Nanobody mutations against Rhodobacter glutaredoxin

The starting design is a nanobody (VHH) modelled against a helix of Rhodobacter glutaredoxin and the neighbouring loops and strands. All structures and binding outcomes here come from computer prediction, not measurement.

Target: MRVELYRTRNCTEGQQVALWLWRAGVPHGDRDLSDPAVSADLRKRTRIGISPVVLVDGRAVWGTAREQIRRLRGLGIG

Starting design: QVQLVESGGGLVQAGGSLRLSCAASGSTFNIYYVGWYRQAPGKQREVVATSLTLGNTYYADSVKGRFTISRDNDKNTVDLQMNNLKPEDTADYYCRALFEYSSTRDAFYWGQGTQVTVSS

The two are predicted to dock like this:
């Protein structure tokens, strides 16, 4: 599975997801939503423009860090 | 290919300082995350300090204010400055890095570790 994290630097929820992925040993991308090109691409693919978002094979997982982590575990990630 | 080599461990008195270094080697260094883990005898390996892609740093509560992670672009190293060391900091310390995904290498790499012993 391909996992990509989209977040902004100052997003506490985004950092929590990043650290969970790191601790869980999950290979992932870490994309900067403060970059307009990154934000525009995410909105085009998912219609979501808030931090954080995880894409799992292109399927969006969003919500609080806790909710995202729960869903990622349900997908067998982590 | 990619290798991570730690150095700087040793024996130090409580209240002392050590500086650990992790040298990353390979043809391309696009490291997303790099950090330090430690493992004390009989315990699980735990995160100590992490430098994330966007410049965020994270520290375990037990080391905040005493440890500082930093990168040195000229030396291609990632350092952990450890001040006011305590006996409970005694552990094997491991460097770990996350790289951008590639079909020709793993995304995660571990170093072999360096031992830190803090005596009272």
């Amino acid at each position: 599975m391909r996992v990509e994290l989209y977040r902004t630097r100052n997003c506490t929820e985004g950092q929590q997801v990043a650290l969970w992925l790191w601790r869980a040993g999950v290979p992932h991308g870490d994309r900067d939503l403060s970059d307009p090109a990154v934000s525009a691409d995410l909105r085009k693919r998912t219609r979501i423009g808030i931090s954080p978002v995880v894409l799992v094979d292109g399927r969006a997982v969003w919500g609080t860090a806790r909710e995202q982590i729960r869903r990622l575990r349900g997908l067998g990630i982590g | 290919q990619v290798q991570l080599v730690e150095s700087g461990g040793g024996l130090v008195q409580a209240g002392g300082s050590l500086r650990l270094s992790c040298a990353a080697s390979g043809s391309t260094f696009n490291i997303y995350y790099v950090g330090w883990y430690r493992q004390a005898p009989g315990k699980q390996r735990e995160v100590v300090a992490t430098s994330l892609t966007l410049g965020n740093t994270y520290y375990a509560d037990s080391v905040k204010g005493r440890f500082t992670i930093s990168r040195d672009n000229d030396k291609n190293t990632v350092d952990l400055q450890m001040n006011n060391l305590k006996p409970e900091d005694t552990a094997d310390y491991y460097c770990r890095a996350l790289f951008e995904y590639s079909s020709t290498r793993d995304a995660f790499y571990w170093g072999q570790g360096t031992q830190v012993t803090v005596s009272s």

Numbering is sequential along each chain, not by an antibody scheme. Binder Y33, Y37, T50, R96, L98 and F108 surround target W22. CDR2 runs from target L19 and R23 across to R7, R9 and D30, while CDR3 covers the target's G25 to H28 loop. Each trial mutates the reference, meaning the best design so far, and is compared with it.

Trial 1. If Y32Q+Y33I+Y58T is applied, predicted binding drops sharply. In CDR1, Q32 gives up the tyrosine's contact with target G29, and I33 still touches target W22 but cannot hydrogen bond to H28 and D30. In CDR2, T58 keeps target L19 but loses the bond to R23. Any of these losses could contribute.

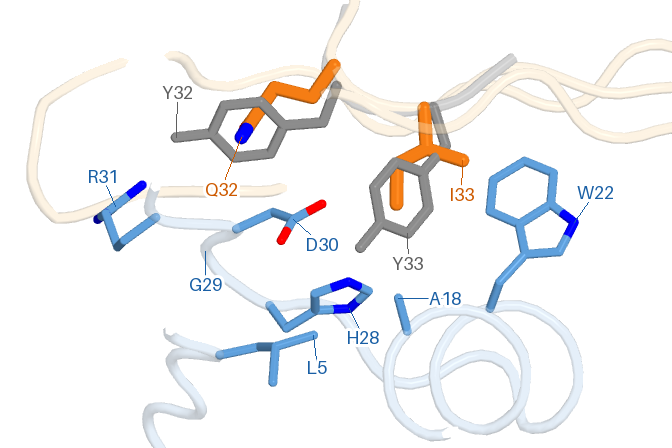
Y33I and Y32Q near target W22, H28, G29 and D30, with old side chains gray, new ones orange and target residues blue. In every panel, a dashed line is a polar contact in that particular model; the discussion ignores those that don't recur across predictions.

Trial 2. If Y32I were made alone, the model suggests binding would be badly compromised. Y32 rests on target G29, whereas isoleucine only grazes H28 and D30. A flat ring may suit the exposed backbone at a glycine better than a short, branched chain does in this setting.

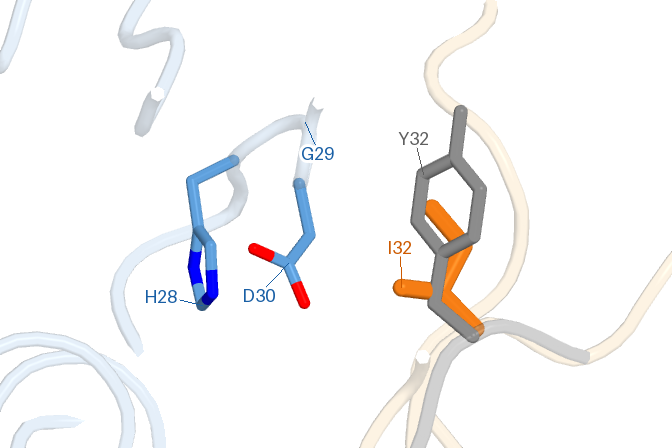
Y32I beside target H28, G29 and D30.

Trial 3. The Y32I+L52F+A107E variant is predicted to bind far less tightly than the reference. F52 in CDR2 adds target A18 to the leucine's Q15 and L19 contacts, but I32 again makes little contact, and E107 in CDR3 largely loses target P27. Since Y32I is costly alone, this says little about the other mutations.

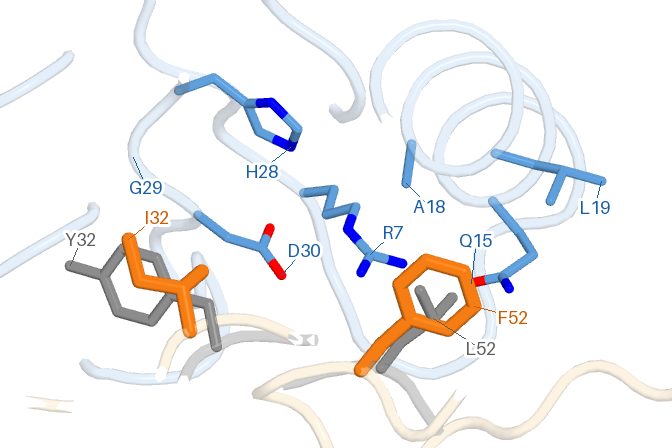
L52F and Y32I with target Q15, A18, L19 and G29.

Trial 4. R96L+F108I gives a large loss in computed affinity. In CDR3, R96 lies against target W22 and hydrogen bonds to its backbone, while F108 spans W22 and G25 to P27. Both replacements reach only P27, and the binder adopts a different pose, suggesting that the original pair helps anchor it.

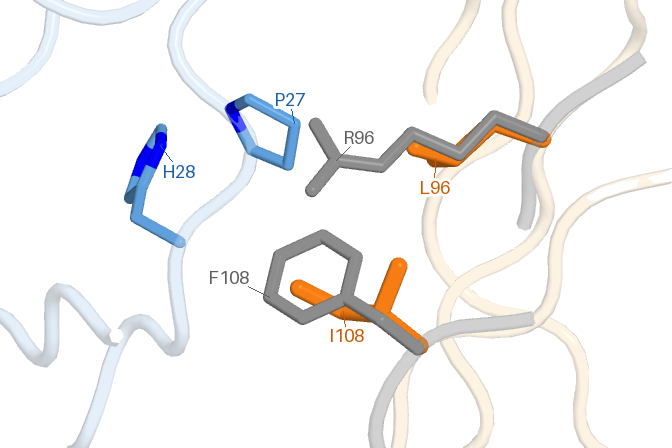
F108I and R96L near target P27 and H28, with the old binder laid onto the new pose.

Trial 5. For Y32K+G55S+L98A, predicted association is strongly disfavored. Originally Y32 meets target G29, G55 in CDR2 skirts R9, and L98 in CDR3 covers W22 and H28. Alanine offers less hydrophobic surface, but the variant cannot be placed reliably, so the cause is unresolved.

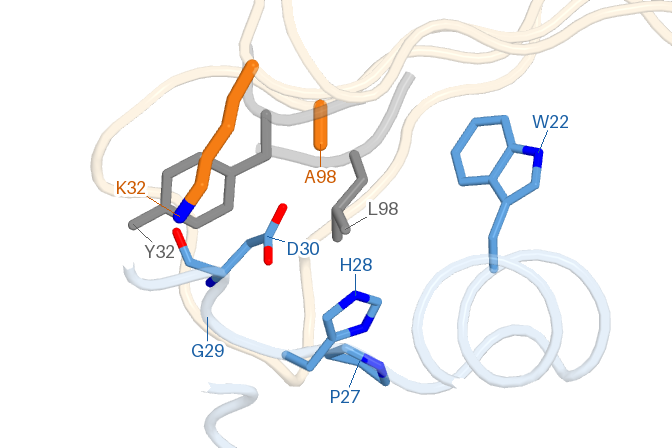
Y32K and L98A near target W22, H28 and G29, with the variant laid onto the earlier pose.

Trial 6. With Y101D, expected binding falls steeply. This CDR3 tyrosine only brushes target R2, and aspartate finds no lasting partner. Elsewhere, binder V47, L52 and A107 lose contacts with target R23, Q15 and P27, respectively. The contacts at position 101 do not explain so large an effect.

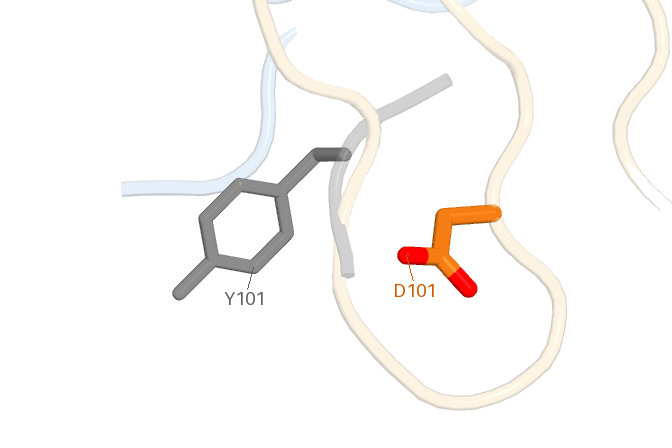
Y101D, with the old binder laid onto the new pose and no target residue close enough to draw.

Trial 7. Making Y33H+L52F would probably improve binding, according to the model. H33 keeps the tyrosine's contacts with target W22 and D30 and its hydrogen bond to H28, but gives up A18 and the bond to D30. F52 picks up A18 alongside Q15 and L19. The larger ring may fill room left by the smaller one, though neither mutation is isolated. Both enter the reference.

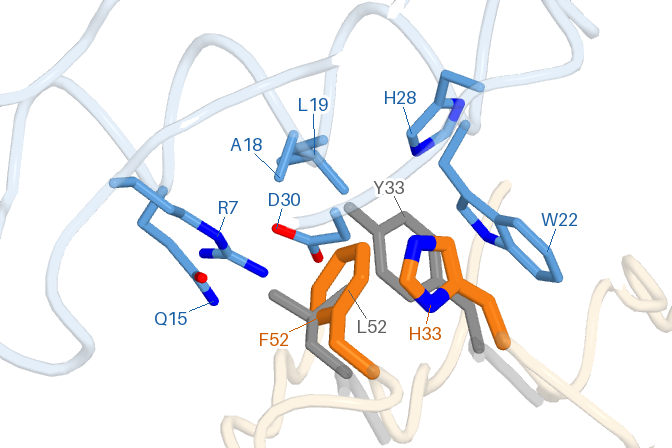
Y33H and L52F against target A18, L19, W22 and H28.

Trial 8. The E100R variant is predicted to bind more tightly than the reference. E100 in CDR3 has no consistent partner, while arginine reaches target G29 and forms a salt bridge with E4. These contacts, and a new backbone hydrogen bond between binder S103 and target R2, may outweigh placing the arginine near R2's positive charge. E100R is carried forward.

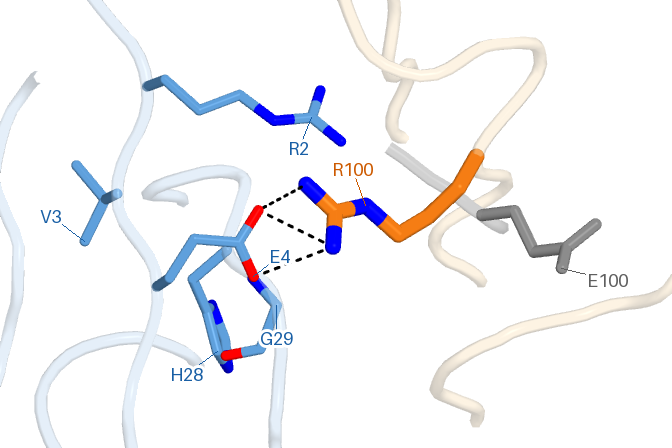
E100R near target R2, E4 and G29.

Trial 9. T53S gives essentially no change in computed affinity. Threonine and serine at this CDR2 position both make only marginal contact with target D30, so the methyl group appears dispensable. The reference keeps T53.

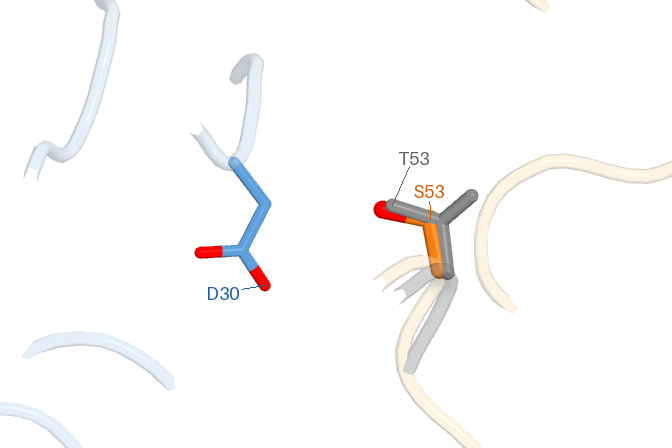
T53S beside target D30.

Trial 10. For Y32I+T53S+N56D, predicted association is favored over the reference. In CDR2, D56 trades the asparagine's contacts with target R9 for a salt bridge to R7 and a hydrogen bond to Q15. S53 now hydrogen bonds to target D30, while I32 loses the tyrosine's hold on G29 and the D30 backbone. Alone, T53S is neutral and Y32I is harmful in the starting design, so the new charge pair is a plausible but unproven source of the gain. All three join the reference.

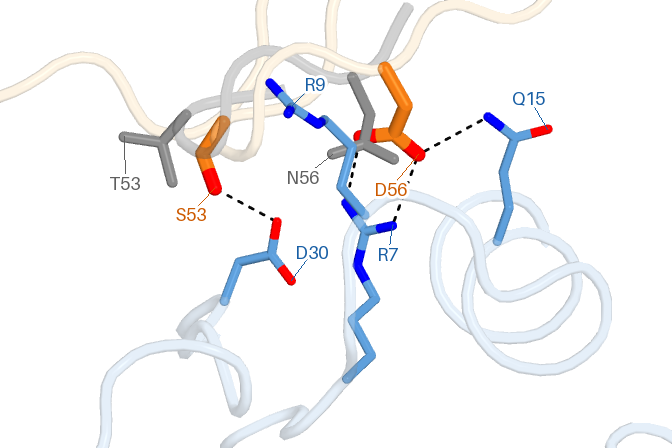
N56D and T53S with target R7, R9, Q15 and D30.

Trial 11. If L54F+F108I is applied, predicted binding goes down. F54 in CDR2 keeps the leucine's contacts, adding target R31 and a backbone hydrogen bond to R9. I108, however, loses target W22 and V26, and binder Y37 and V47 also loosen their hold on W22. Thinner cover there may outweigh the added contacts.

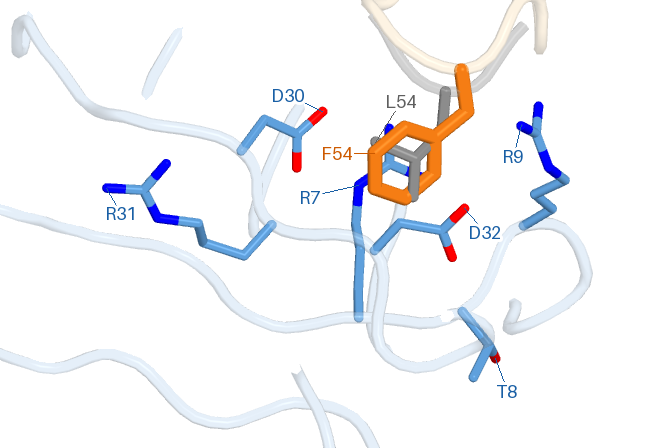
L54F among target R7, R9, D30, R31 and D32.

Trial 12. If L54E were made, modelled binding would be severely weakened. Leucine lies across target R7, T8, R9, D30 and D32. Glutamate gains hydrogen bonds involving backbone atoms, but puts a negative charge beside D30 and D32. Repulsion probably explains why an acid suits this position poorly, even with target R7 nearby.

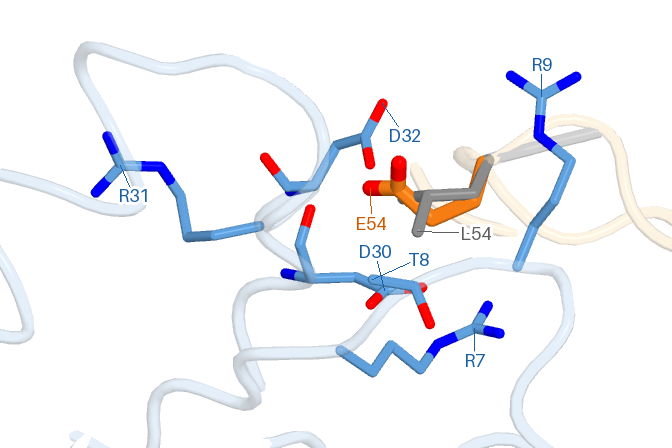
L54E near target R7, R9, D30 and D32.

Trial 13. The L98F variant is predicted to bind about as tightly as the reference. Phenylalanine adds target W22 to the leucine's P27 and H28 contacts, but binder Y37 and V47 each lose an interaction with W22. The effects may cancel, and L98 stays.

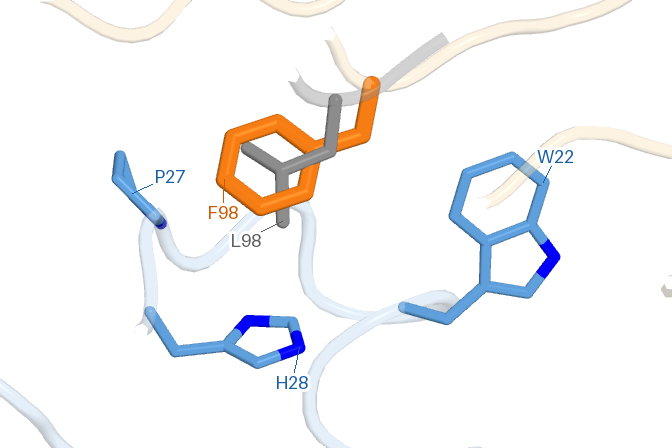
L98F against target W22, P27 and H28.

Trial 14. F52Y+D56H+F108I gives a large loss in computed affinity. The mutations add a hydroxyl where F52 meets target A18 and L19, remove the acid paired with target R7, and take away the ring beside target W22. No trustworthy pose emerges, so their effects cannot be separated.

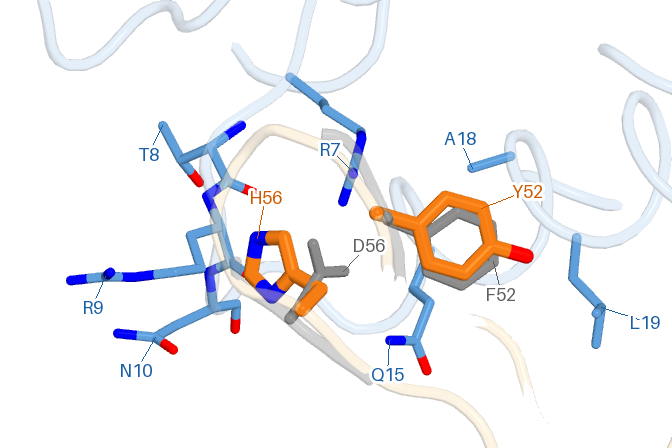
F52Y and D56H near target R7, Q15, A18 and L19, with the variant laid onto the earlier pose.

Trial 15. For L98I+D106E, predicted association is on par with the reference. I98 shifts from target P27 and H28 to W22. In CDR3, D106 only skims the target, whereas the longer glutamate touches H28 and forms a salt bridge with R2. The new charge pair brings no net gain in this combination, and neither mutation is kept.

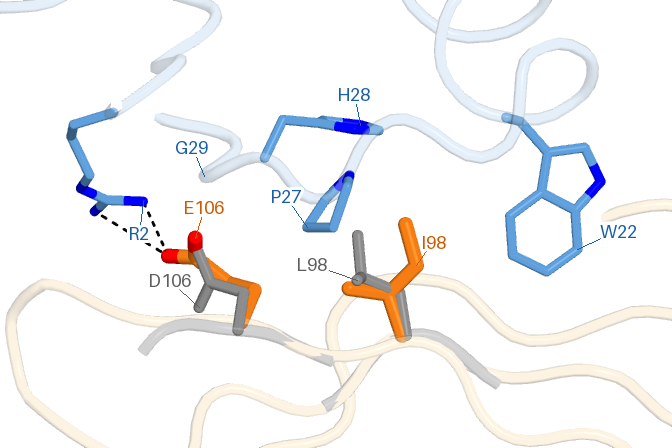
D106E and L98I with target R2, W22, P27 and H28.

Trial 16. With H33P, expected binding goes down. Proline still touches target W22 but loses the histidine's contact with D30 and hydrogen bond to H28. Binder Y37 also loses a bond to W22. Position 33 seems to benefit from a polar ring, though proline may also distort CDR1.

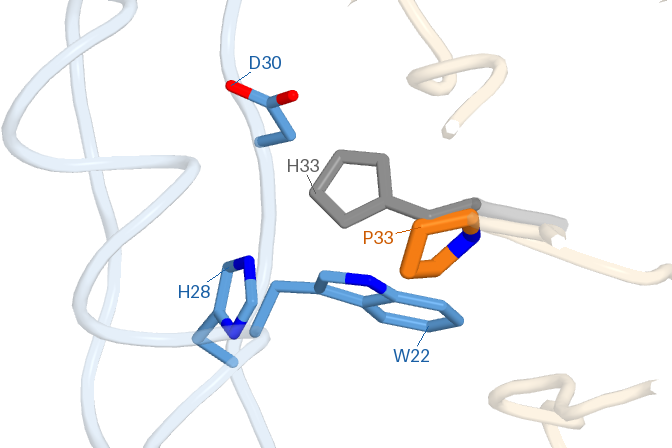
H33P near target W22, H28 and D30.

Trial 17. Making Y58S+R96L+F108W would greatly impair binding in the model. S58 loses the bond to target R23 and most contact with L19. L96 touches target W22 but cannot bond to its backbone. W108 keeps most of the phenylalanine's contacts and bonds to the backbone of target G25, yet binder Y37 loses W22 altogether. The damage may be spread across these sites.

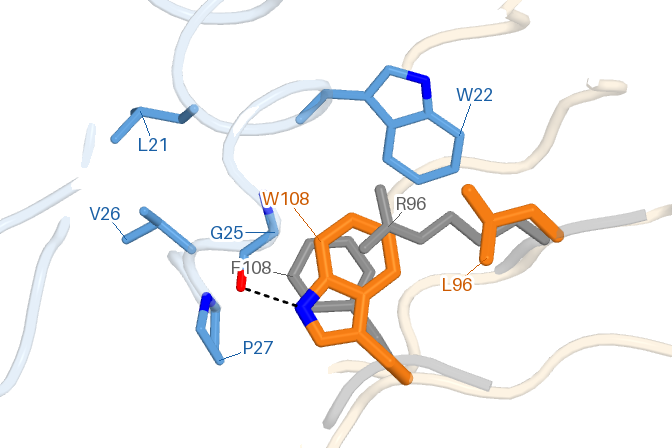
F108W and R96L around target W22, G25 and P27.

Trial 18. The S103T+D106T+A107E variant is predicted to bind much like the reference. T103 preserves the backbone hydrogen bond to target R2, and T106 moves from glancing contact to a bond with the backbone of target H28. Position 107 has no stable partner before or after. This part of CDR3 appears tolerant, and the reference is unchanged.

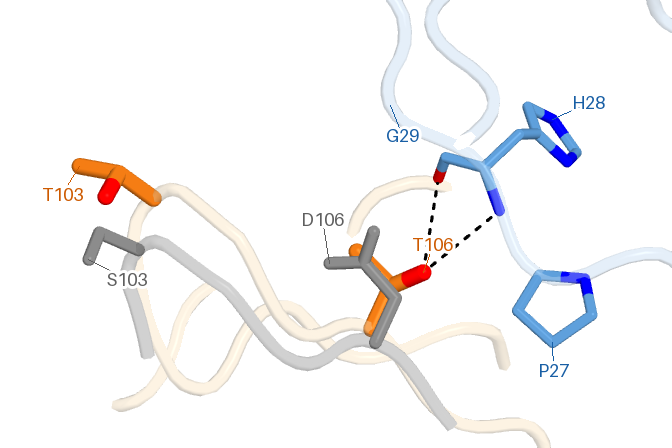
D106T and S103T with target P27, H28 and G29.

Trial 19. D56V+F108G gives a large loss in computed affinity. V56 touches target R9 and Q15 but forfeits the R7 salt bridge and the Q15 hydrogen bond. G108 has no side chain to cover target W22 and G25 to P27. Either loss could matter.

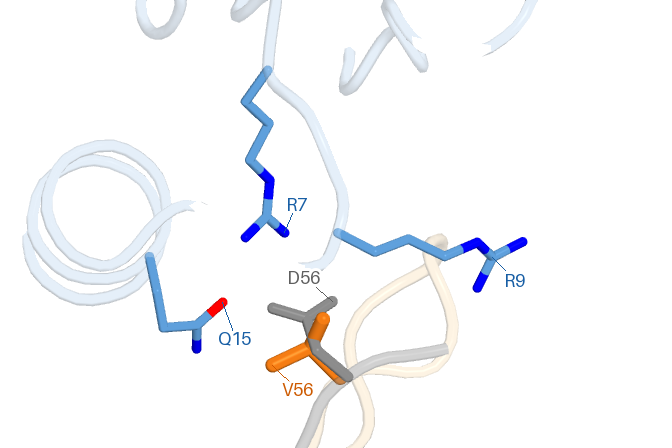
D56V near target R7, R9 and Q15.

The best design is the one from trial 10, carrying Y32I+Y33H+L52F+T53S+N56D+E100R. Its interface is modelled with confidence, and its predicted binding is far better than that of the starting design.

Final design: QVQLVESGGGLVQAGGSLRLSCAASGSTFNIIHVGWYRQAPGKQREVVATSFSLGDTYYADSVKGRFTISRDNDKNTVDLQMNNLKPEDTADYYCRALFRYSSTRDAFYWGQGTQVTVSS

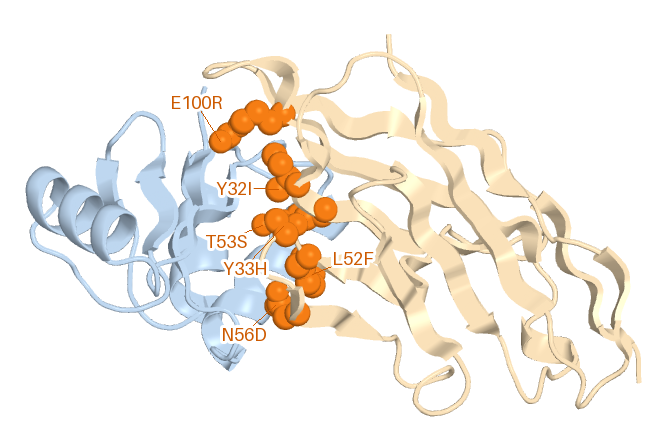
The final complex, with the target pale blue, the binder pale orange and side chains that differ from the start as orange spheres.

The predictions favor a binder that encloses target W22 with both nonpolar surface and hydrogen bonds, supplied by framework Y37 and V47 together with H33, T50, R96 and F108. Binder position 33 suits a polar ring that bonds to target H28, and position 98 accepts several large hydrophobic side chains. Every variant replacing R96, F108 or Y58 has weaker predicted binding, although each also carries other mutations.

In CDR2, the favored arrangement is phenylalanine at 52 against target A18 and L19, a small hydroxyl at 53 near D30, leucine at 54, an acid at 56 facing R7, and tyrosine at 58 reaching R23. In CDR3, arginine is preferred to glutamate at 100, although its salt bridge to target E4 does not persist in the final model. Positions 103, 106 and 107 allow some variation, while isoleucine at 32 is tolerated only in context. The predictions argue against an acid at 54 or 101, proline at 33, and combinations that strip away the contacts around target W22.